# Refining a minibinder against a heme NO-binding domain

The target is a heme NO-binding domain-containing protein from Phaeodactylibacter, possibly one domain of a longer chain. Its binding site combines nonpolar helical residues with charged groups and neighbouring loops. All structures and outcomes here are computed predictions, and none comes from an experiment.

Target sequence: MYGLVNKVIKDAIFQRYGETAWQAICKRIKLEDDIFVNLEPYPDELTHRMVAEAASYTGQSIPDMLMEFGRHWIEYNAVHGYGDMLKLAGKDLYTFLSNLDHMHAGMSHVFPELRPPSFRCERLGENQLKLYYRSERQGLQAFVVGMVQGLGEYFDTPLEVKHTGPCEKESICEEFIIDIKV

Starting binder, 70 residues in three helices: PSFRERVRRVRRAAARAFARFFRRLFGVDDDDDDDDDENERILYFYLNIKSFFDRDQFYDVVEARARAAQ

Folding the sequences together gives this model.
Amino acid sequence: MYGLVNKVIKDAIFQRYGETAWQAICKRIKLEDDIFVNLEPYPDELTHRMVAEAASYTGQSIPDMLMEFGRHWIEYNAVHGYGDMLKLAGKDLYTFLSNLDHMHAGMSHVFPELRPPSFRCERLGENQLKLYYRSERQGLQAFVVGMVQGLGEYFDTPLEVKHTGPCEKESICEEFIIDIKV
Amino acid sequence: PSFRERVRRVRRAAARAFARFFRRLFGVDDDDDDDDDENERILYFYLNIKSFFDRDQFYDVVEARARAAQ
């Protein structure tokens, strides 16, 4: 994963549980160098161990930690260098999610070899959206829920979101219902 | 050119191509499409917004293209 992912996890732990908690987690996973570079790749195993030990240390489930990190991911990126691009990508939640799909199409033209995760958003009604999430990784449903919650906060759009299960005809696709409370 | 330099060249070409698409999609002025640092920032915005906890194949593809250029 990119170092930005590990930075967001570190920042979330620092803000909510403090530096002592972070240092304890580093000791448990034997992480000696905790300075992450945004655009460098790091082993996925390191990120998985950070999440698992954070959950263990704080007495939370892994899904609850992932949801918290998903919320924090939006806040962190808005403050730490991507706020201008977040504003460009959409004025509201639906437009933003739709433009993620458009950017995915553009990436597929430039790099047909890539299979990045994708989001596809459908409007089911005036205040209801359906989100399709495709990824080769499993166990990220709680992070996606958290990310949608963070986007709702970013766009000042009160909402409820829930994972409703796998997509009917696709093995690596998950569905979510978003109810906008306006 | 070294393997690391070929990887860097492939990465920067990819960033330029994606950033051009991004700028057209959002109606942004493309006068700076030779700014490699900004182009890479745009590429990694996309990769990071979608890639939390996901396997990132981007480095594998860049390295494969760099090897094929030998």

Each mutant changes the binder and is compared with the reference, the best design so far.

## 1. What does V28L do?

Binder Val28 lies in a loop, against the target's Leu88. The change is predicted to leave binding about the same, so the starting design remains the reference. Leucine meets the same partner, which suggests that the extra carbon has little to add.

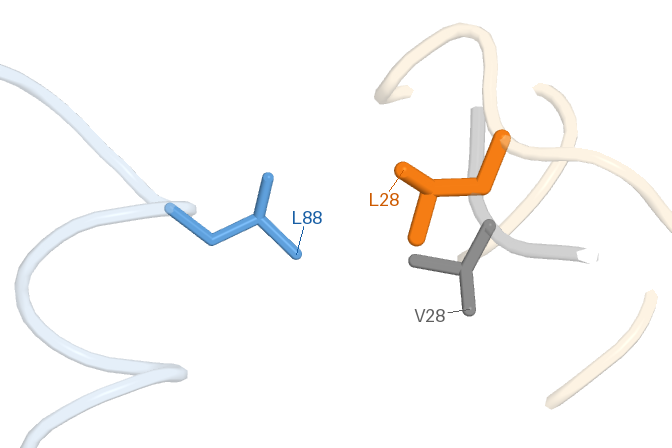
V28L beside target Leu88, with the old side chain gray, the new one orange and target residues blue. Here and below, any dashes link polar atoms that lie close in one sampled model; some don't hold up in repeat predictions, and the text doesn't count them.

## 2. How does Y46L/D54N/R55Y fare?

In binder helix 2, Tyr46 touches target Met103 and Met107 and hydrogen-bonds to His104, while Asp54 meets target Pro117 and Arg137. The binder's loop residue Arg55 only grazes that arginine.

Predicted binding hardly moves, and the reference stays. Leu46 loses target Met107, Asn54 hydrogen-bonds to target Ser135 and Arg137, and Tyr55 reaches target Tyr2, Met107 and Pro116. Gains and losses may cancel.

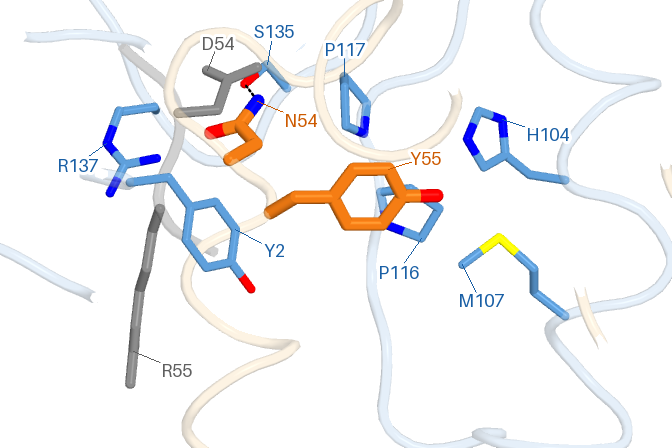
D54N/R55Y with target Tyr2, His104, Met107, Pro116, Pro117, Ser135 and Arg137.

## 3. What happens with A14M/R41V?

Ala14, in binder helix 1, rests on target Phe111. Arg41, in helix 2, forms a salt bridge with target Asp84, hydrogen-bonds to the Gly81 backbone and lies against Tyr82 and Met85.

This mutant is predicted to impair binding severely and is dropped. Its position on the target is too uncertain to read contacts from. Valine cannot supply arginine's polar bonds, and methionine may crowd a small space, so either could be responsible.

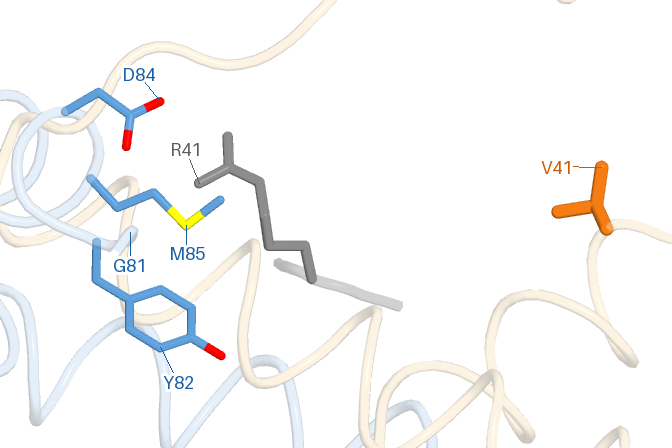
R41V, laid onto the earlier design's pose, near target Gly81, Tyr82, Asp84 and Met85.

## 4. What is the effect of F21Y/R41N/I49V?

Phe21, in binder helix 1, covers target His102 and Gly106. In helix 2, Arg41 pairs with target Asp84, and Ile49 touches target Phe96 and Leu100.

The combination is predicted to impair binding, so the reference holds. Again no reliable placement emerges. Asparagine lacks arginine's charge and reach, and valine fills less space than isoleucine, but their effects cannot be separated from the tyrosine's.

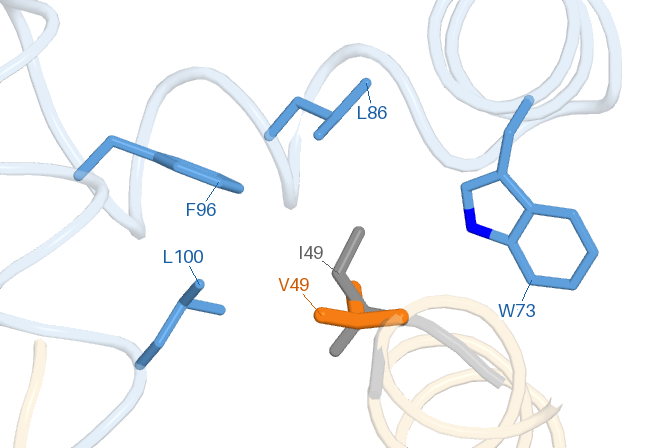
I49V with target Trp73, Leu86, Phe96 and Leu100.

## 5. Where does F18Y/F52P/R55G lead?

Phe18, in binder helix 1, contacts target Met107. Phe52, late in helix 2, sits among target Val5, Trp73 and Phe143, and the loop's Arg55 skims target Arg137.

These changes are predicted to improve binding, and the mutant becomes the reference. Tyr18 keeps target Met107, adds Gly106 and hydrogen-bonds to the Met103 backbone. Pro52 retains both aromatic partners, while the Gly55 backbone bonds to target Tyr2. Proline and glycine may suit the turn out of helix 2, though no change is tested alone.

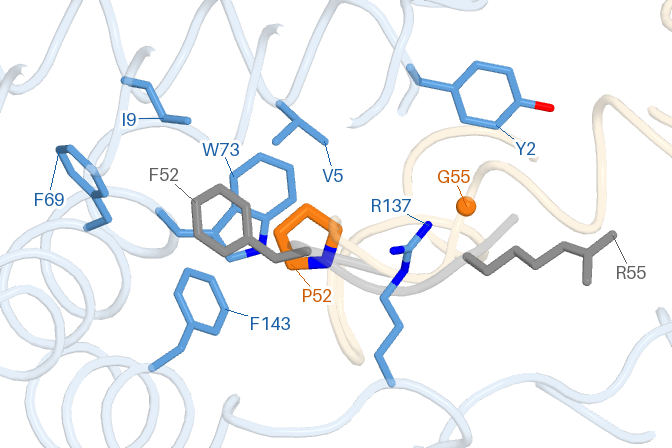
F52P/R55G with target Tyr2, Val5, Ile9, Phe69, Trp73, Arg137 and Phe143.

## 6. What does F21W do?

In this reference, binder Phe21 lies over target Gly106. With tryptophan, no appreciable difference in binding is predicted, and the change is not kept. The larger ring also reaches target Ala105, so the surface apparently accommodates extra bulk without rewarding it.

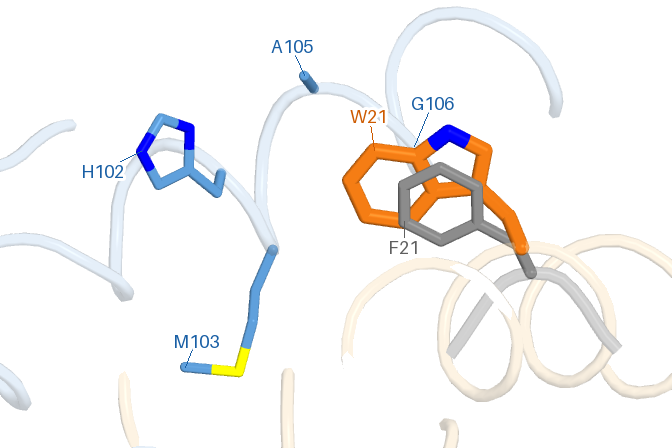
F21W with target His102, Met103, Ala105 and Gly106.

## 7. How does K50A/V61L compare?

Lys50, in binder helix 2, touches target Pro117 and Phe119 and hydrogen-bonds to the proline's backbone. Val61, in helix 3, meets target Phe111, Glu113 and Leu114.

The pair is predicted to improve binding and is carried forward. Ala50 contacts target Met103 and makes a backbone hydrogen bond with His104, while Leu61 keeps valine's partners. Removing a charge from largely nonpolar surroundings may help, as may leucine's stronger helix preference.

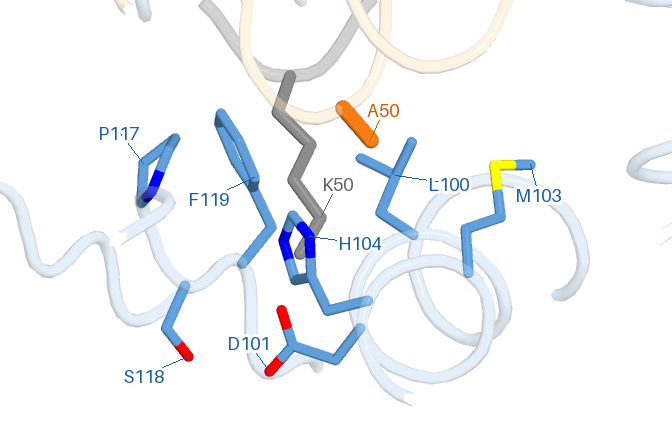
K50A with target Leu100, Asp101, Met103, His104, Pro117, Ser118 and Phe119.

## 8. What comes of F21T/R41I/F58M?

Binder Phe21 now spans target Met103, Ala105 and Gly106, and Arg41 still bonds to target Gly81 and Asp84. Phe58, in helix 3, touches target Met107 and Phe111.

Binding is predicted to be greatly impaired, and the mutant is discarded. Thr21 keeps only target Gly106, and Met58 only target Phe111. Ile41 still lies against target Tyr82 and Met85 but makes neither polar bond. Losing two rings and a charged anchor together plausibly explains the fall.

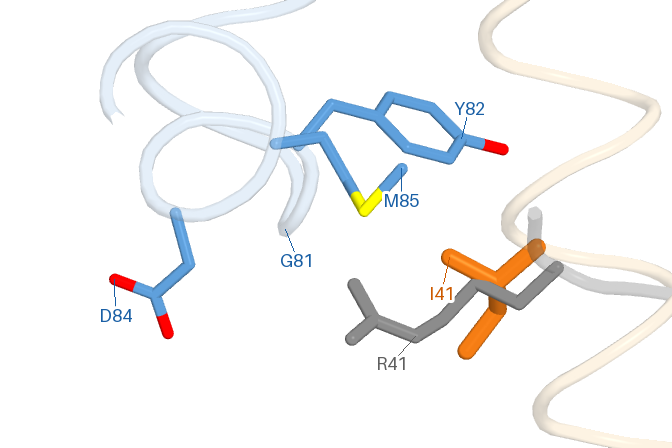
R41I with target Gly81, Tyr82, Asp84 and Met85.

## 9. What about Y18I/I42L/Y59T?

Binder Tyr18 hydrogen-bonds to the target's Met103 backbone, and Ile42, in helix 2, touches target Met85. Tyr59, in helix 3, contacts target Tyr2 and the Leu39 to Pro41 stretch, bonding to its backbone.

Together the changes are predicted to impair binding, and none is retained. Ile18 touches target Met107 and Val110 without the hydrogen bond, Leu42 keeps its partner, and Thr59 only bonds to target Tyr2. The lost tyrosines seem likelier causes than the conservative leucine.

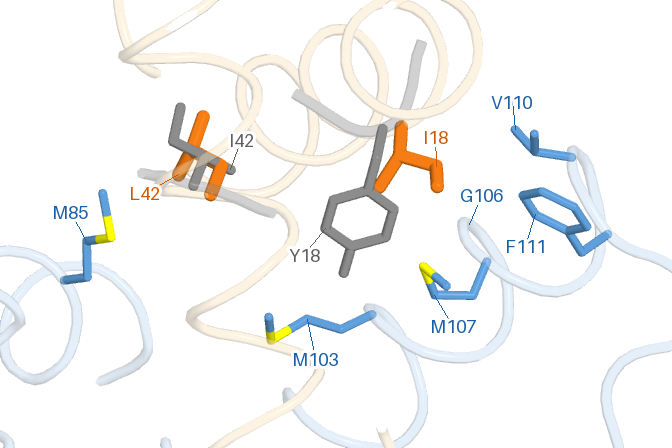
Y18I/I42L with target Met85, Met103, Gly106, Met107, Val110 and Phe111.

## 10. What does F22M do?

Phe22, in binder helix 1, leans on target Leu88. Methionine here is predicted to impair binding, so phenylalanine stays. Met22 touches target Met103 instead, and the binder's Tyr18 and Phe21 lose their packing against that residue. A flexible chain may support this cluster less well than a rigid ring.

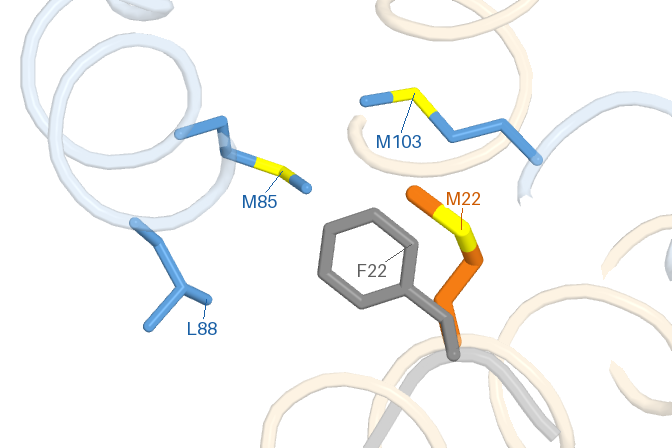
F22M with target Met85, Leu88 and Met103.

## 11. How does L47Q/I49V/V62R fare?

In binder helix 2, Leu47 brushes target Tyr2, and Ile49 now meets target Asn77, Leu86 and Phe96. Val62, in helix 3, rests on target Phe111.

The mutant is predicted to impair binding sharply, leaving the reference in place. Gln47 gains a hydrogen bond to target Tyr2, Val49 trades target Phe96 for Tyr82, and Arg62 leaves target Phe111 and scarcely reaches Leu39. Disrupted nonpolar packing probably outweighs the new bond.

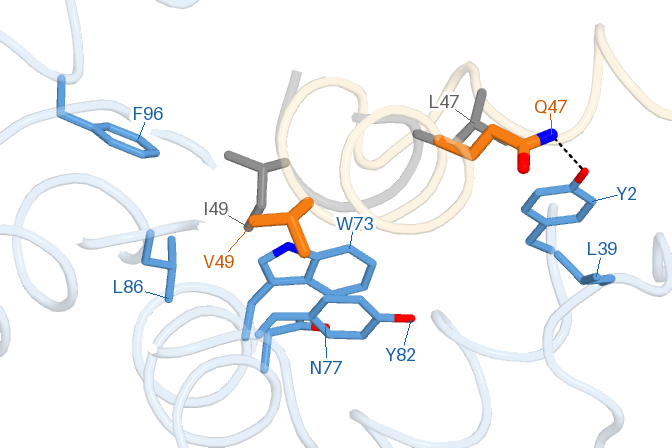
L47Q/I49V with target Tyr2, Leu39, Trp73, Asn77, Tyr82, Leu86 and Phe96.

## 12. What happens with F22L?

The change again replaces binder Phe22, which touches target Leu88. Leucine is predicted to impair binding and is set aside. Like methionine, it contacts target Met103 while binder Phe21 loses that partner. The two results suggest that this position needs the ring's size or shape as well as a nonpolar surface.

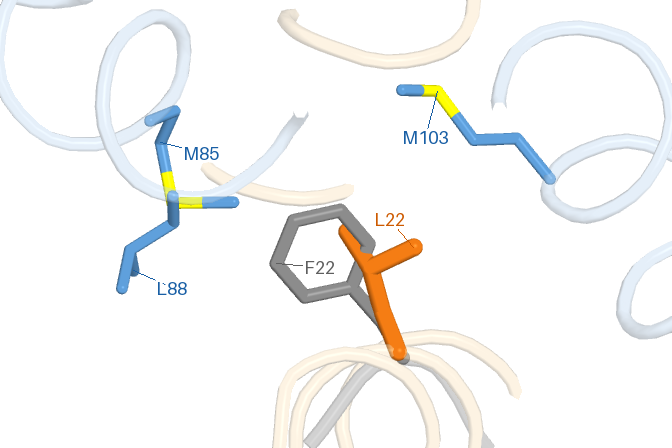
F22L with target Met85, Leu88 and Met103.

## 13. What is the effect of S51A?

Ser51, in binder helix 2, makes only glancing contact with target Pro116 and Pro117. Alanine is predicted to improve binding, giving a new reference. It lies loosely beside target Leu4 and Val5, so direct contacts explain little. It may steady the helix or avoid burying an unpaired hydroxyl.

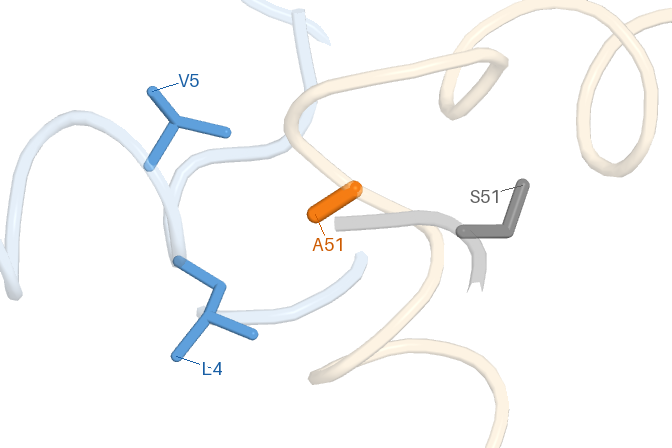
S51A near target Leu4 and Val5, with the old binder laid onto the new pose.

## 14. What does Y44R do?

Tyr44, in binder helix 2, touches target Leu39. Binding is predicted to be essentially unchanged, and the reference stands. Arg44 lies against target Tyr82 instead, apparently exchanging one modest contact for another.

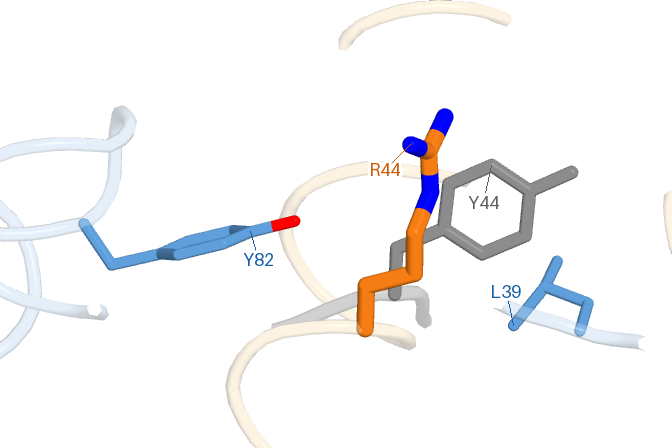
Y44R with target Leu39 and Tyr82.

## 15. How does Y44R/Y59H/D60R compare?

Binder Tyr44 touches target Leu39. In helix 3, Tyr59 now contacts only target Tyr2, and Asp60 has no lasting partner on the target.

This set is predicted to improve binding and becomes the reference. Arg44 stays on target Leu39, His59 makes a backbone hydrogen bond with target Tyr2 and adds Pro41, and Arg60 remains unengaged. Binder Asp56 loses a salt bridge with target Arg137 but also escapes the like charge of target Asp44. Since Y44R alone is neutral, the gain probably involves His59 or Arg60, perhaps through better charge balance.

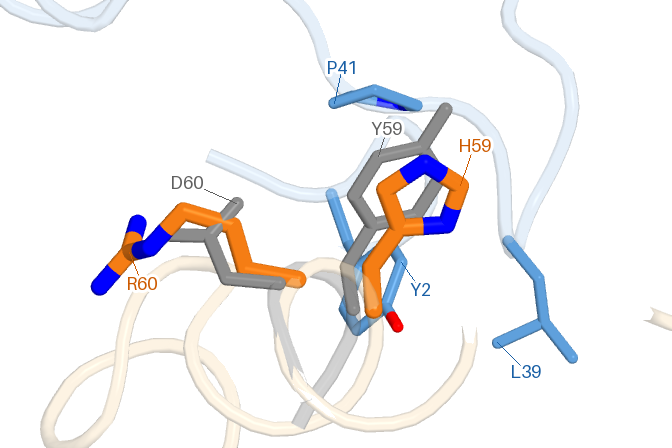
Y59H/D60R with target Tyr2, Leu39 and Pro41.

## Which design comes out best?

Mutant 15 is the best overall, carrying F18Y/Y44R/K50A/S51A/F52P/R55G/Y59H/D60R/V61L. It is predicted to bind far better than the starting design, with a confidently modelled interface.

Final sequence: PSFRERVRRVRRAAARAYARFFRRLFGVDDDDDDDDDENERILRFYLNIAAPFDGDQFHRLVEARARAAQ

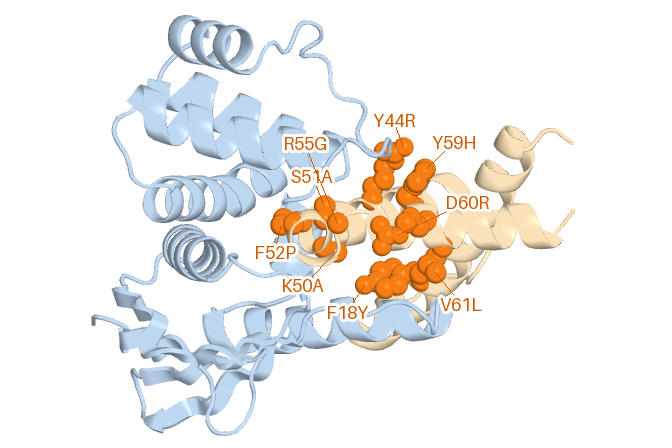
The final complex, with the target pale blue, the binder pale orange and side chains that differ from the start as orange spheres.

## What does this target want from a binder?

The predictions favor broad aromatic coverage. Binder Tyr18, Phe21, Phe22, Phe26, Phe45 and Tyr46 cover the target's helical face around Met85, Met103 and Met107, with Tyr18 adding a hydrogen bond. Binder Phe53 sits among target Phe119, Tyr133, Leu140 and Phe143, while binder Phe58, Leu61 and Val62 supply nonpolar packing around target Phe111.

They also favor arginine at binder position 41, opposite target Asp84, and compact residues near the end of helix 2: alanine at 50 and 51, proline at 52 and glycine at 55. Histidine at 59 and arginine at 60 do well together, while positions 28 and 44 tolerate the alternatives tried. Most of these preferences rest on combined changes, with Phe22 and Ala51 having the most direct support.

The clearest thing to avoid is replacing the ring at binder position 22 with leucine or methionine. Removing Arg41, shortening Ile49, trading Tyr18, Phe21 or Phe58 for nonaromatic residues, and charging position 62 also look risky, since each appears only in combinations predicted to impair binding.